# Mutating a minibinder against a carboxymuconolactone decarboxylase-like protein

The surface this binder covers is mostly helical, a spread of aromatic and aliphatic side chains bordered by loops that carry charged residues. It belongs to a carboxymuconolactone decarboxylase-like domain-containing protein from Burkholderiaceae, and the 86-residue minibinder meets it with its first and third helices.

Target sequence: MQAALSRTLDARTRERIALAVSEVNGCQYCISAHTYLGHYFLKLIPEEMTLNRAGRSLDPEAEAAVKFARSVSISRGRVETAELSNVRASGYSDAQIVEIIALCAEVFLTNLLANVFEIKPDFLKM

Starting binder: SPQKVFPDKSISFGKQIVEPLSENASDSTKKELKKILDELIDAMNAAYDVADANKDTLTDSSLEDLALEFTDINNKYLLKMVLAVL

Here is the predicted structure of the unmutated complex.
Amino acid sequence: MQAALSRTLDARTRERIALAVSEVNGCQYCISAHTYLGHYFLKLIPEEMTLNRAGRSLDPEAEAAVKFARSVSISRGRVETAELSNVRASGYSDAQIVEIIALCAEVFLTNLLANVFEIKPDFLKM
Amino acid sequence: SPQKVFPDKSISFGKQIVEPLSENASDSTKKELKKILDELIDAMNAAYDVADANKDTLTDSSLEDLALEFTDINNKYLLKMVLAVL
Repeated sequence: MQAALSRTLDARTRERIALAVSEVNGCQYCISAHTYLGHYFLKLIPEEMTLNRAGRSLDPEAEAAVKFARSVSISRGRVETAELSNVRASGYSDAQIVEIIALCAEVFLTNLLANVFEIKPDFLKM
Repeated sequence: SPQKVFPDKSISFGKQIVEPLSENASDSTKKELKKILDELIDAMNAAYDVADANKDTLTDSSLEDLALEFTDINNKYLLKMVLAVL
């Protein structure tokens, strides 16, 4: 599924989500790639990206999205009703919530391919 | 250029995925995977070339758009590679 066709989330929040999902799935290649993208293209500072990997953010609105994405990834979609209510209350439309879910799946495909085929993180050796 | 590293590494990732997918594939599937990889390379280089040609006018917004473009290209062609082996 290409989440790009319904993109309404800002690029920084999409990247924050990619870091959180990649951390859940243990994809070091993906973590390094998204850290690089976040740093050089999106001006995410190291503190922010460390938080994003843990399902957090310095930006309160983005934090709701990132926390939700982490929960979706850990539970494989079996989130609590309160978690869905919380992301709605933080200002995300149902279309944006579907976009978050789609992004979790998109990142997960890449995470699995990189892990299964043992792709090494070479962004760390810039 | 920092803006060239991500597309170059994305191309490298594509090559590393195509290799095991090709190992036991039919000749026609191998040819299709090679074509998809070549298209990925062309798309990444074309996106970079446009950004490089306009490097003196890059803004935070244009860098965000470029990040989205690179990830969209990567995801599009990765999915194409997966579908090619089905």

All structures and effects here come from computational prediction, and none has been measured. Each candidate carries one binder mutation and is compared with the reference, the best design up to that point.

## Lys9Arg

Lys9, on the binder's first helix, forms a salt bridge with target Asp122, touches Phe123 and makes a backbone hydrogen bond with Tyr29. With arginine, predicted affinity falls. Arg9 keeps the hydrogen bond and lies against target Tyr29, Ala33 and Phe123, but the salt bridge is gone. The charge is the same, so the longer side chain probably just suits the geometry less well.

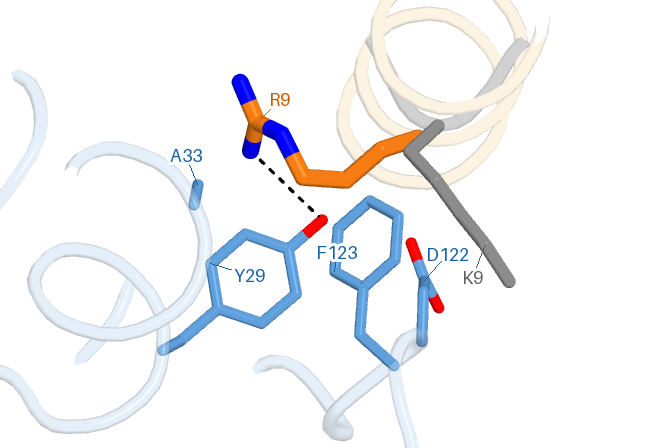
Lys9Arg near target Tyr29, Ala33, Asp122 and Phe123, with the old side chain gray, the new one orange and target residues blue. These views use one predicted model apiece and draw its polar contacts as dashes; a bond that most other predictions lack is treated as absent in the text.

## Phe13Trp

Binder Phe13 sits among target Tyr29, Thr110, Ala114 and Ile119. Tryptophan here is expected to hurt. It loses Ala114, and binder Ile17 comes away from target Leu113, suggesting that the larger ring cannot settle as deeply.

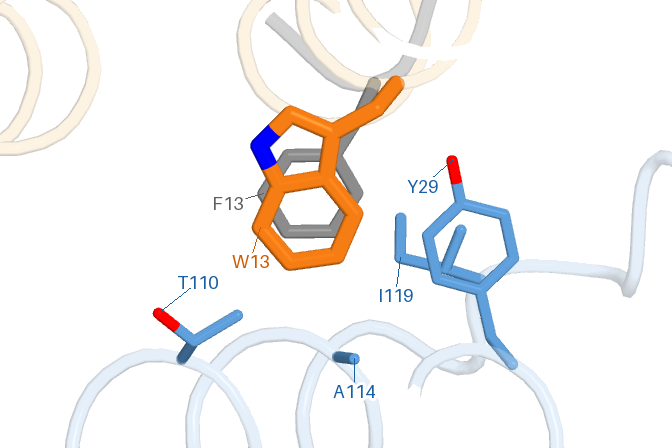
Phe13Trp with target Tyr29, Thr110, Ala114 and Ile119.

## Ile17Val

One turn along, binder Ile17 rests on target Leu113, Phe117 and Ile119. Shortening it to valine is predicted to destabilize the complex severely, and the binder can no longer be placed reliably. Only a methylene is removed, which suggests that this hydrophobic patch needs to be closely filled.

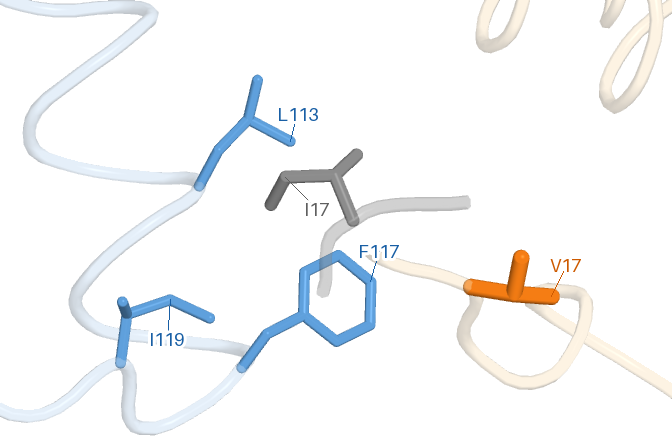
Ile17Val overlaid on the reference pose, with target Leu113, Phe117 and Ile119.

## Phe13Met

This candidate gives the binder a flexible chain in place of the ring that contacts target Tyr29, Thr110, Ala114 and Ile119. The predicted effect is strongly negative, with no dependable binding mode. Methionine is hydrophobic too, so what is missing is probably the flat, rigid face of the ring.

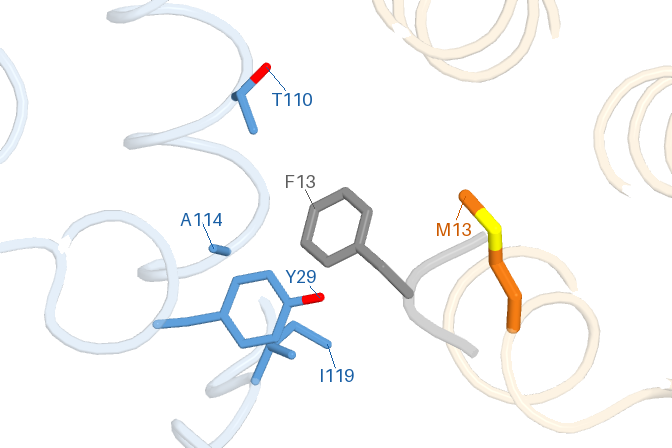
Phe13Met overlaid on the reference pose, with target Tyr29, Thr110, Ala114 and Ile119.

## Phe6Met

Binder Phe6, near the start of the first helix, nestles against target Ala33, Leu37 and Phe123. Predicted affinity drops sharply with methionine, and the docking becomes uncertain. A slimmer, more mobile side chain likely covers this nonpolar patch less completely.

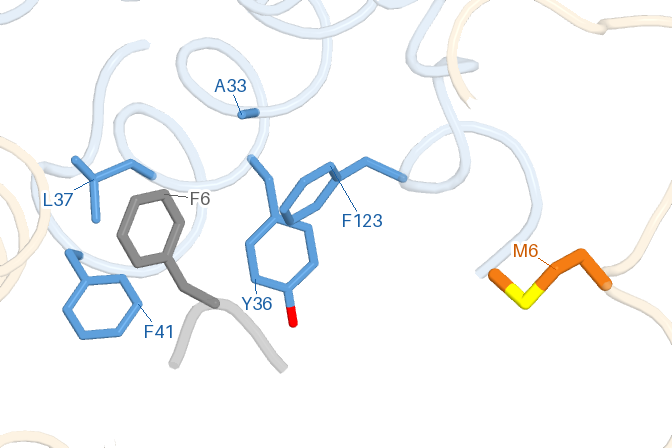
Phe6Met overlaid on the reference pose, with target Ala33, Tyr36, Leu37, Phe41 and Phe123.

## Phe13His

Histidine offers a smaller, polar ring where binder Phe13 meets target Tyr29, Thr110, Ala114 and Ile119. It is expected to hurt badly, and no trustworthy arrangement emerges. Taken with tryptophan and methionine, this suggests that the site selects for size, shape and nonpolar character together.

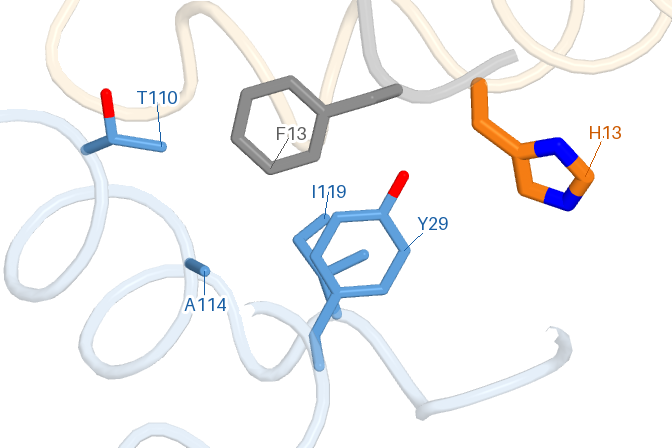
Phe13His overlaid on the reference pose, with target Tyr29, Thr110, Ala114 and Ile119.

## Pro20Asn

Binder Pro20 lies within the first helix and touches target Phe117. With asparagine, predicted affinity rises, and this candidate becomes the reference.

Asn20 still touches Phe117, and the contact changes lie elsewhere. Binder Lys9 trades target Phe123 for contact with Tyr29 and a hydrogen bond to Ser32, while binder Pro2 loses its hydrogen bond to target Tyr36 and binder Ile17 leaves target Leu113. Proline cannot donate a backbone hydrogen bond, so replacing it may let the helix relax and reseat.

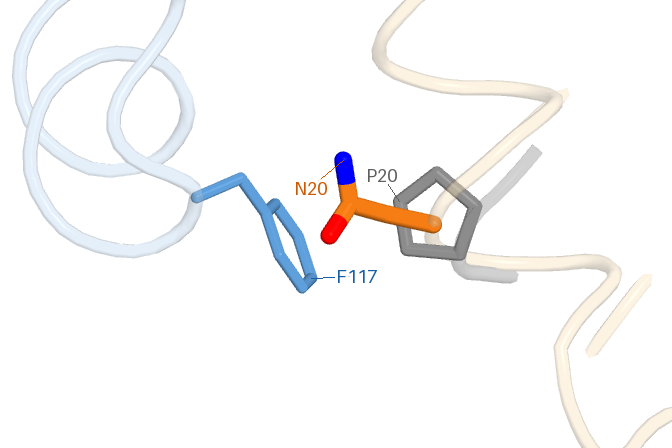
Pro20Asn beside target Phe117.

## Val5Tyr

In the new reference, binder Val5 leans on target Tyr36. Tyrosine in its place has a negative predicted effect. It retains that contact, but hydrogen bonds from binder Lys9 to target Ser32 and from binder Ser12 to target Tyr29 disappear. The extra bulk may nudge the helix out of position.

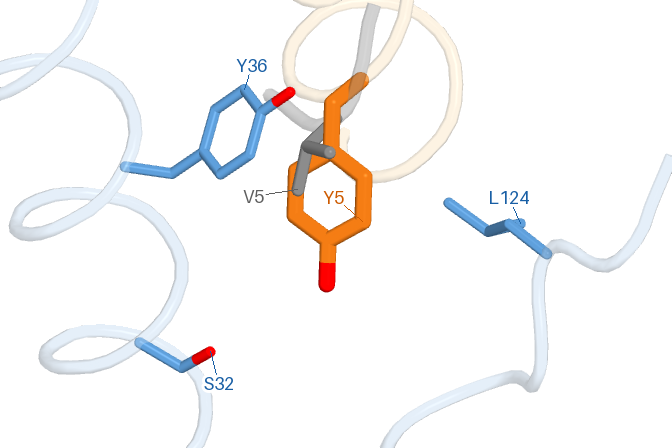
Val5Tyr with target Ser32, Tyr36 and Leu124.

## Asn20Ile

Binder Asn20, adjoining target Phe117, is exchanged for a branched hydrophobic residue. The mutation is predicted to destabilize the complex. Ile20 also touches Phe117, but binder Lys9 lets go of target Tyr29 and Ser32. Added hydrophobicity seems to buy nothing here, and the local contacts do not explain the loss.

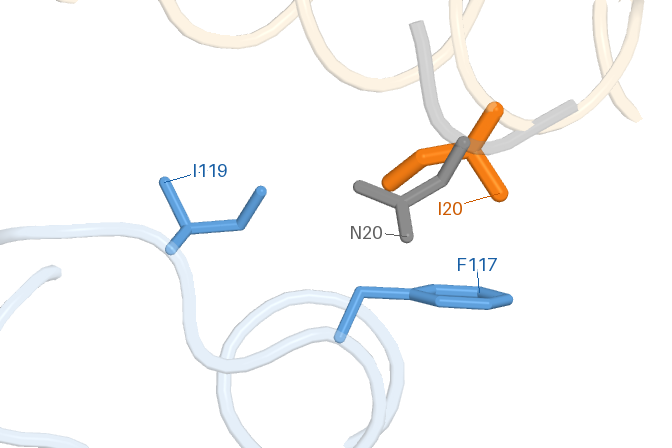
Asn20Ile with target Phe117 and Ile119.

## Ser12Tyr

Binder Ser12 hydrogen-bonds to target Tyr29 in the reference. Tyrosine sends predicted affinity steeply down and leaves the binder's position unresolved. A broad, rigid ring may not fit between the helix and the target, though there are no reliable contacts to confirm this.

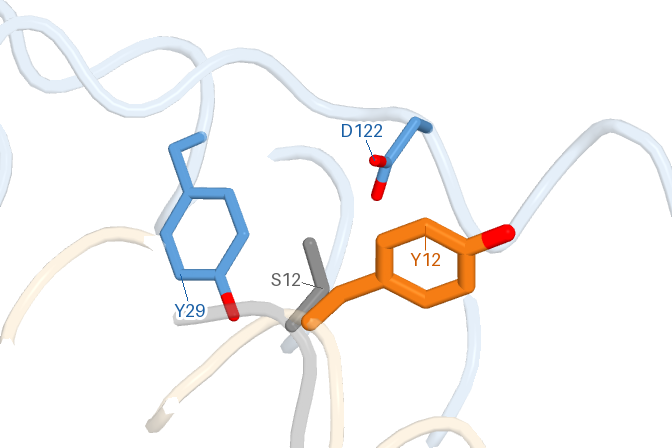
Ser12Tyr near target Tyr29 and Asp122.

## Phe6His

Binder Phe6 now contacts target Ala33 and Leu37. The predicted effect of histidine is heavily negative, and no convincing complex forms. Burying polar ring nitrogens against these side chains is probably costly. Together with the methionine result, this points to a need for a ring that is also nonpolar.

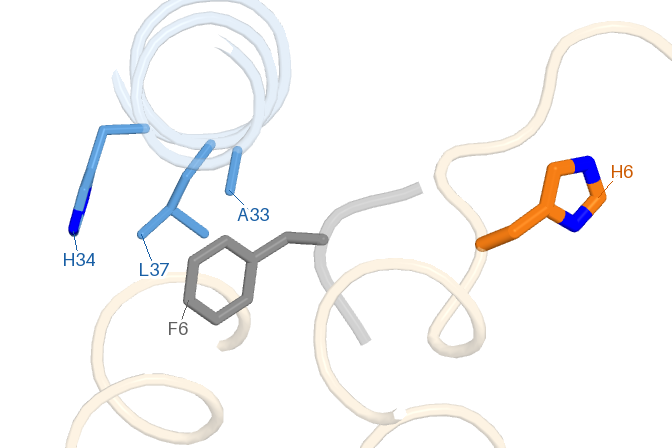
Phe6His overlaid on the reference pose, with target Ala33, His34 and Leu37.

## Leu78Trp

On the binder's third helix, Leu78 lies against target Thr110 and Leu113. Tryptophan is expected to hurt considerably. It keeps both partners, but contacts shift along the first helix: binder Phe6 loses target Ala33, and binder Lys9 loses its hydrogen bond to target Ser32. The large indole may be accommodated only by moving the whole binder.

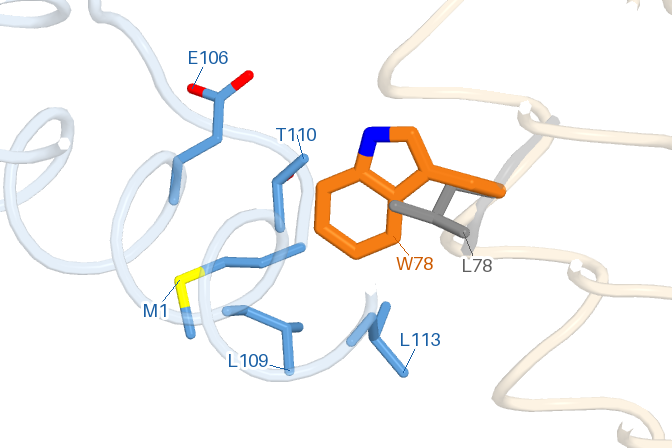
Leu78Trp with target Met1, Glu106, Leu109, Thr110 and Leu113.

## Val5Phe

This candidate puts a ring without a hydroxyl where binder Val5 meets target Tyr36. Predicted affinity falls. Phe5 stays on Tyr36, and the same hydrogen bonds to target Ser32 and Tyr29 vanish as with tyrosine, implicating the bulk the two rings share.

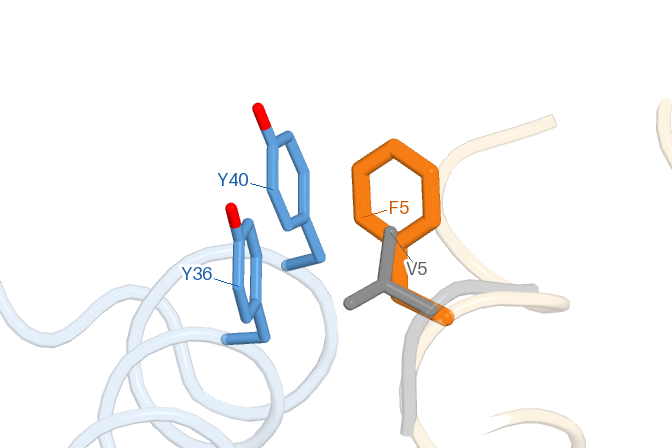
Val5Phe with target Tyr36 and Tyr40.

## Leu78His

Histidine replaces the binder leucine that covers target Thr110 and Leu113. It is predicted to destabilize the complex greatly. His78 makes no lasting contact with the target, although binder Val82 now reaches target Leu113. With both ring substitutions faring poorly, the spot appears to suit a medium-sized aliphatic side chain.

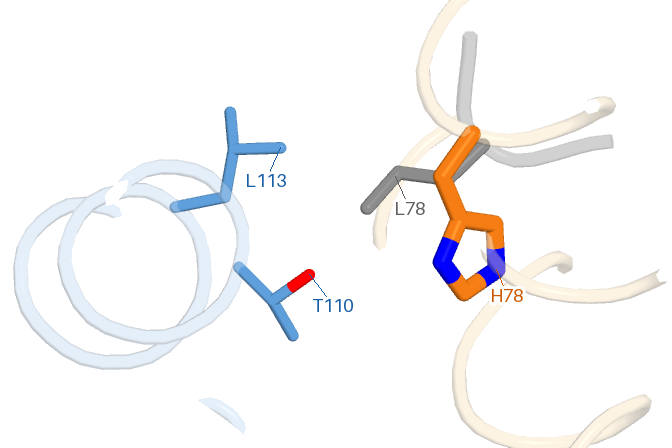
Leu78His with target Thr110 and Leu113.

## Val5Trp

Binder Val5, against target Tyr36, is replaced by the largest aromatic residue. The predicted effect is strongly negative. Trp5 reaches target Ala33 as well as Tyr36, but binder Pro2 loses target Tyr40 and binder Ser12 loses its hydrogen bond to target Tyr29. The biggest ring does the most damage, consistent with limited room.

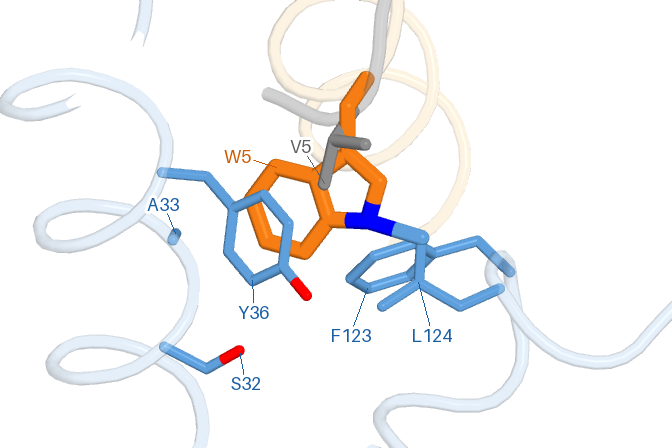
Val5Trp with target Ser32, Ala33, Tyr36, Phe123 and Leu124.

## Ser12Lys

Here a long, positively charged side chain replaces the binder serine that hydrogen-bonds to target Tyr29. The mutation is expected to help, and it is carried forward.

Lys12 forms a salt bridge with target Asp122. Binder Lys9 gives up its hydrogen bonds with target Tyr29 and Ser32, while binder Phe6 gains target Tyr36, Phe41 and Phe123. Unlike tyrosine, lysine can bend toward the acidic residue, and the ion pair and fuller packing of Phe6 plausibly outweigh the lost bonds.

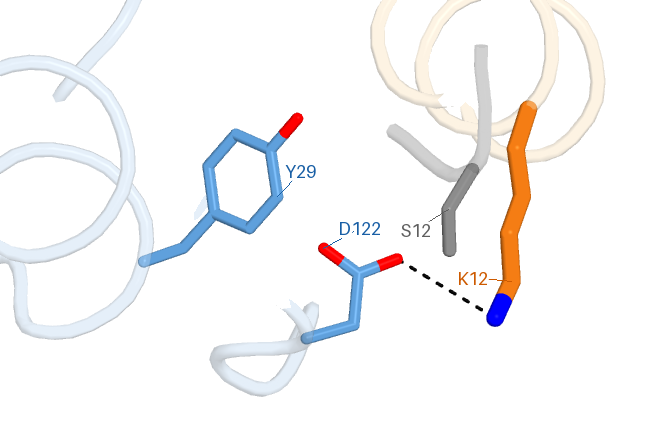
Ser12Lys near target Tyr29 and Asp122.

## The Pro20Asn/Ser12Lys design

The best design overall carries Pro20Asn/Ser12Lys. Its predicted affinity is far higher than that of the starting binder, and its interface is modelled with confidence.

Final binder: SPQKVFPDKSIKFGKQIVENLSENASDSTKKELKKILDELIDAMNAAYDVADANKDTLTDSSLEDLALEFTDINNKYLLKMVLAVL

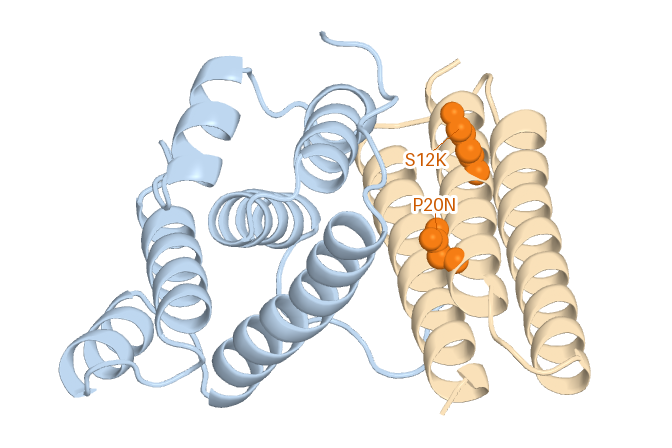
The final complex, with the target pale blue, the binder pale orange and the side chains that differ from the start as orange spheres.

## What this target wants from a binder

The predictions favor a closely fitted hydrophobic stripe on the first helix. It needs phenylalanine at binder position 6, among target Ala33, Tyr36, Leu37, Phe41 and Phe123; phenylalanine at 13, among target Tyr29, Thr110, Ala114 and Ile119; and isoleucine at 17, against target Phe117 and Ile119. On the third helix, leucine at 78 suits target Thr110 and Leu113.

Around this core, the predictions favor compact valine at binder position 5, asparagine over proline or isoleucine at 20, and lysines at 9 and 12 facing target Asp122. The third helix also covers target Phe41 with Leu63, Leu66, Ala67 and Phe70, and binder Asp60 and Asp72 pair with target Lys43 and Arg7, although none of these positions is tested.

The changes to avoid, by these predictions, are aromatic bulk at binder positions 5, 12 and 78, histidine or methionine in place of either core phenylalanine, tryptophan at 13, valine at 17 and arginine at 9.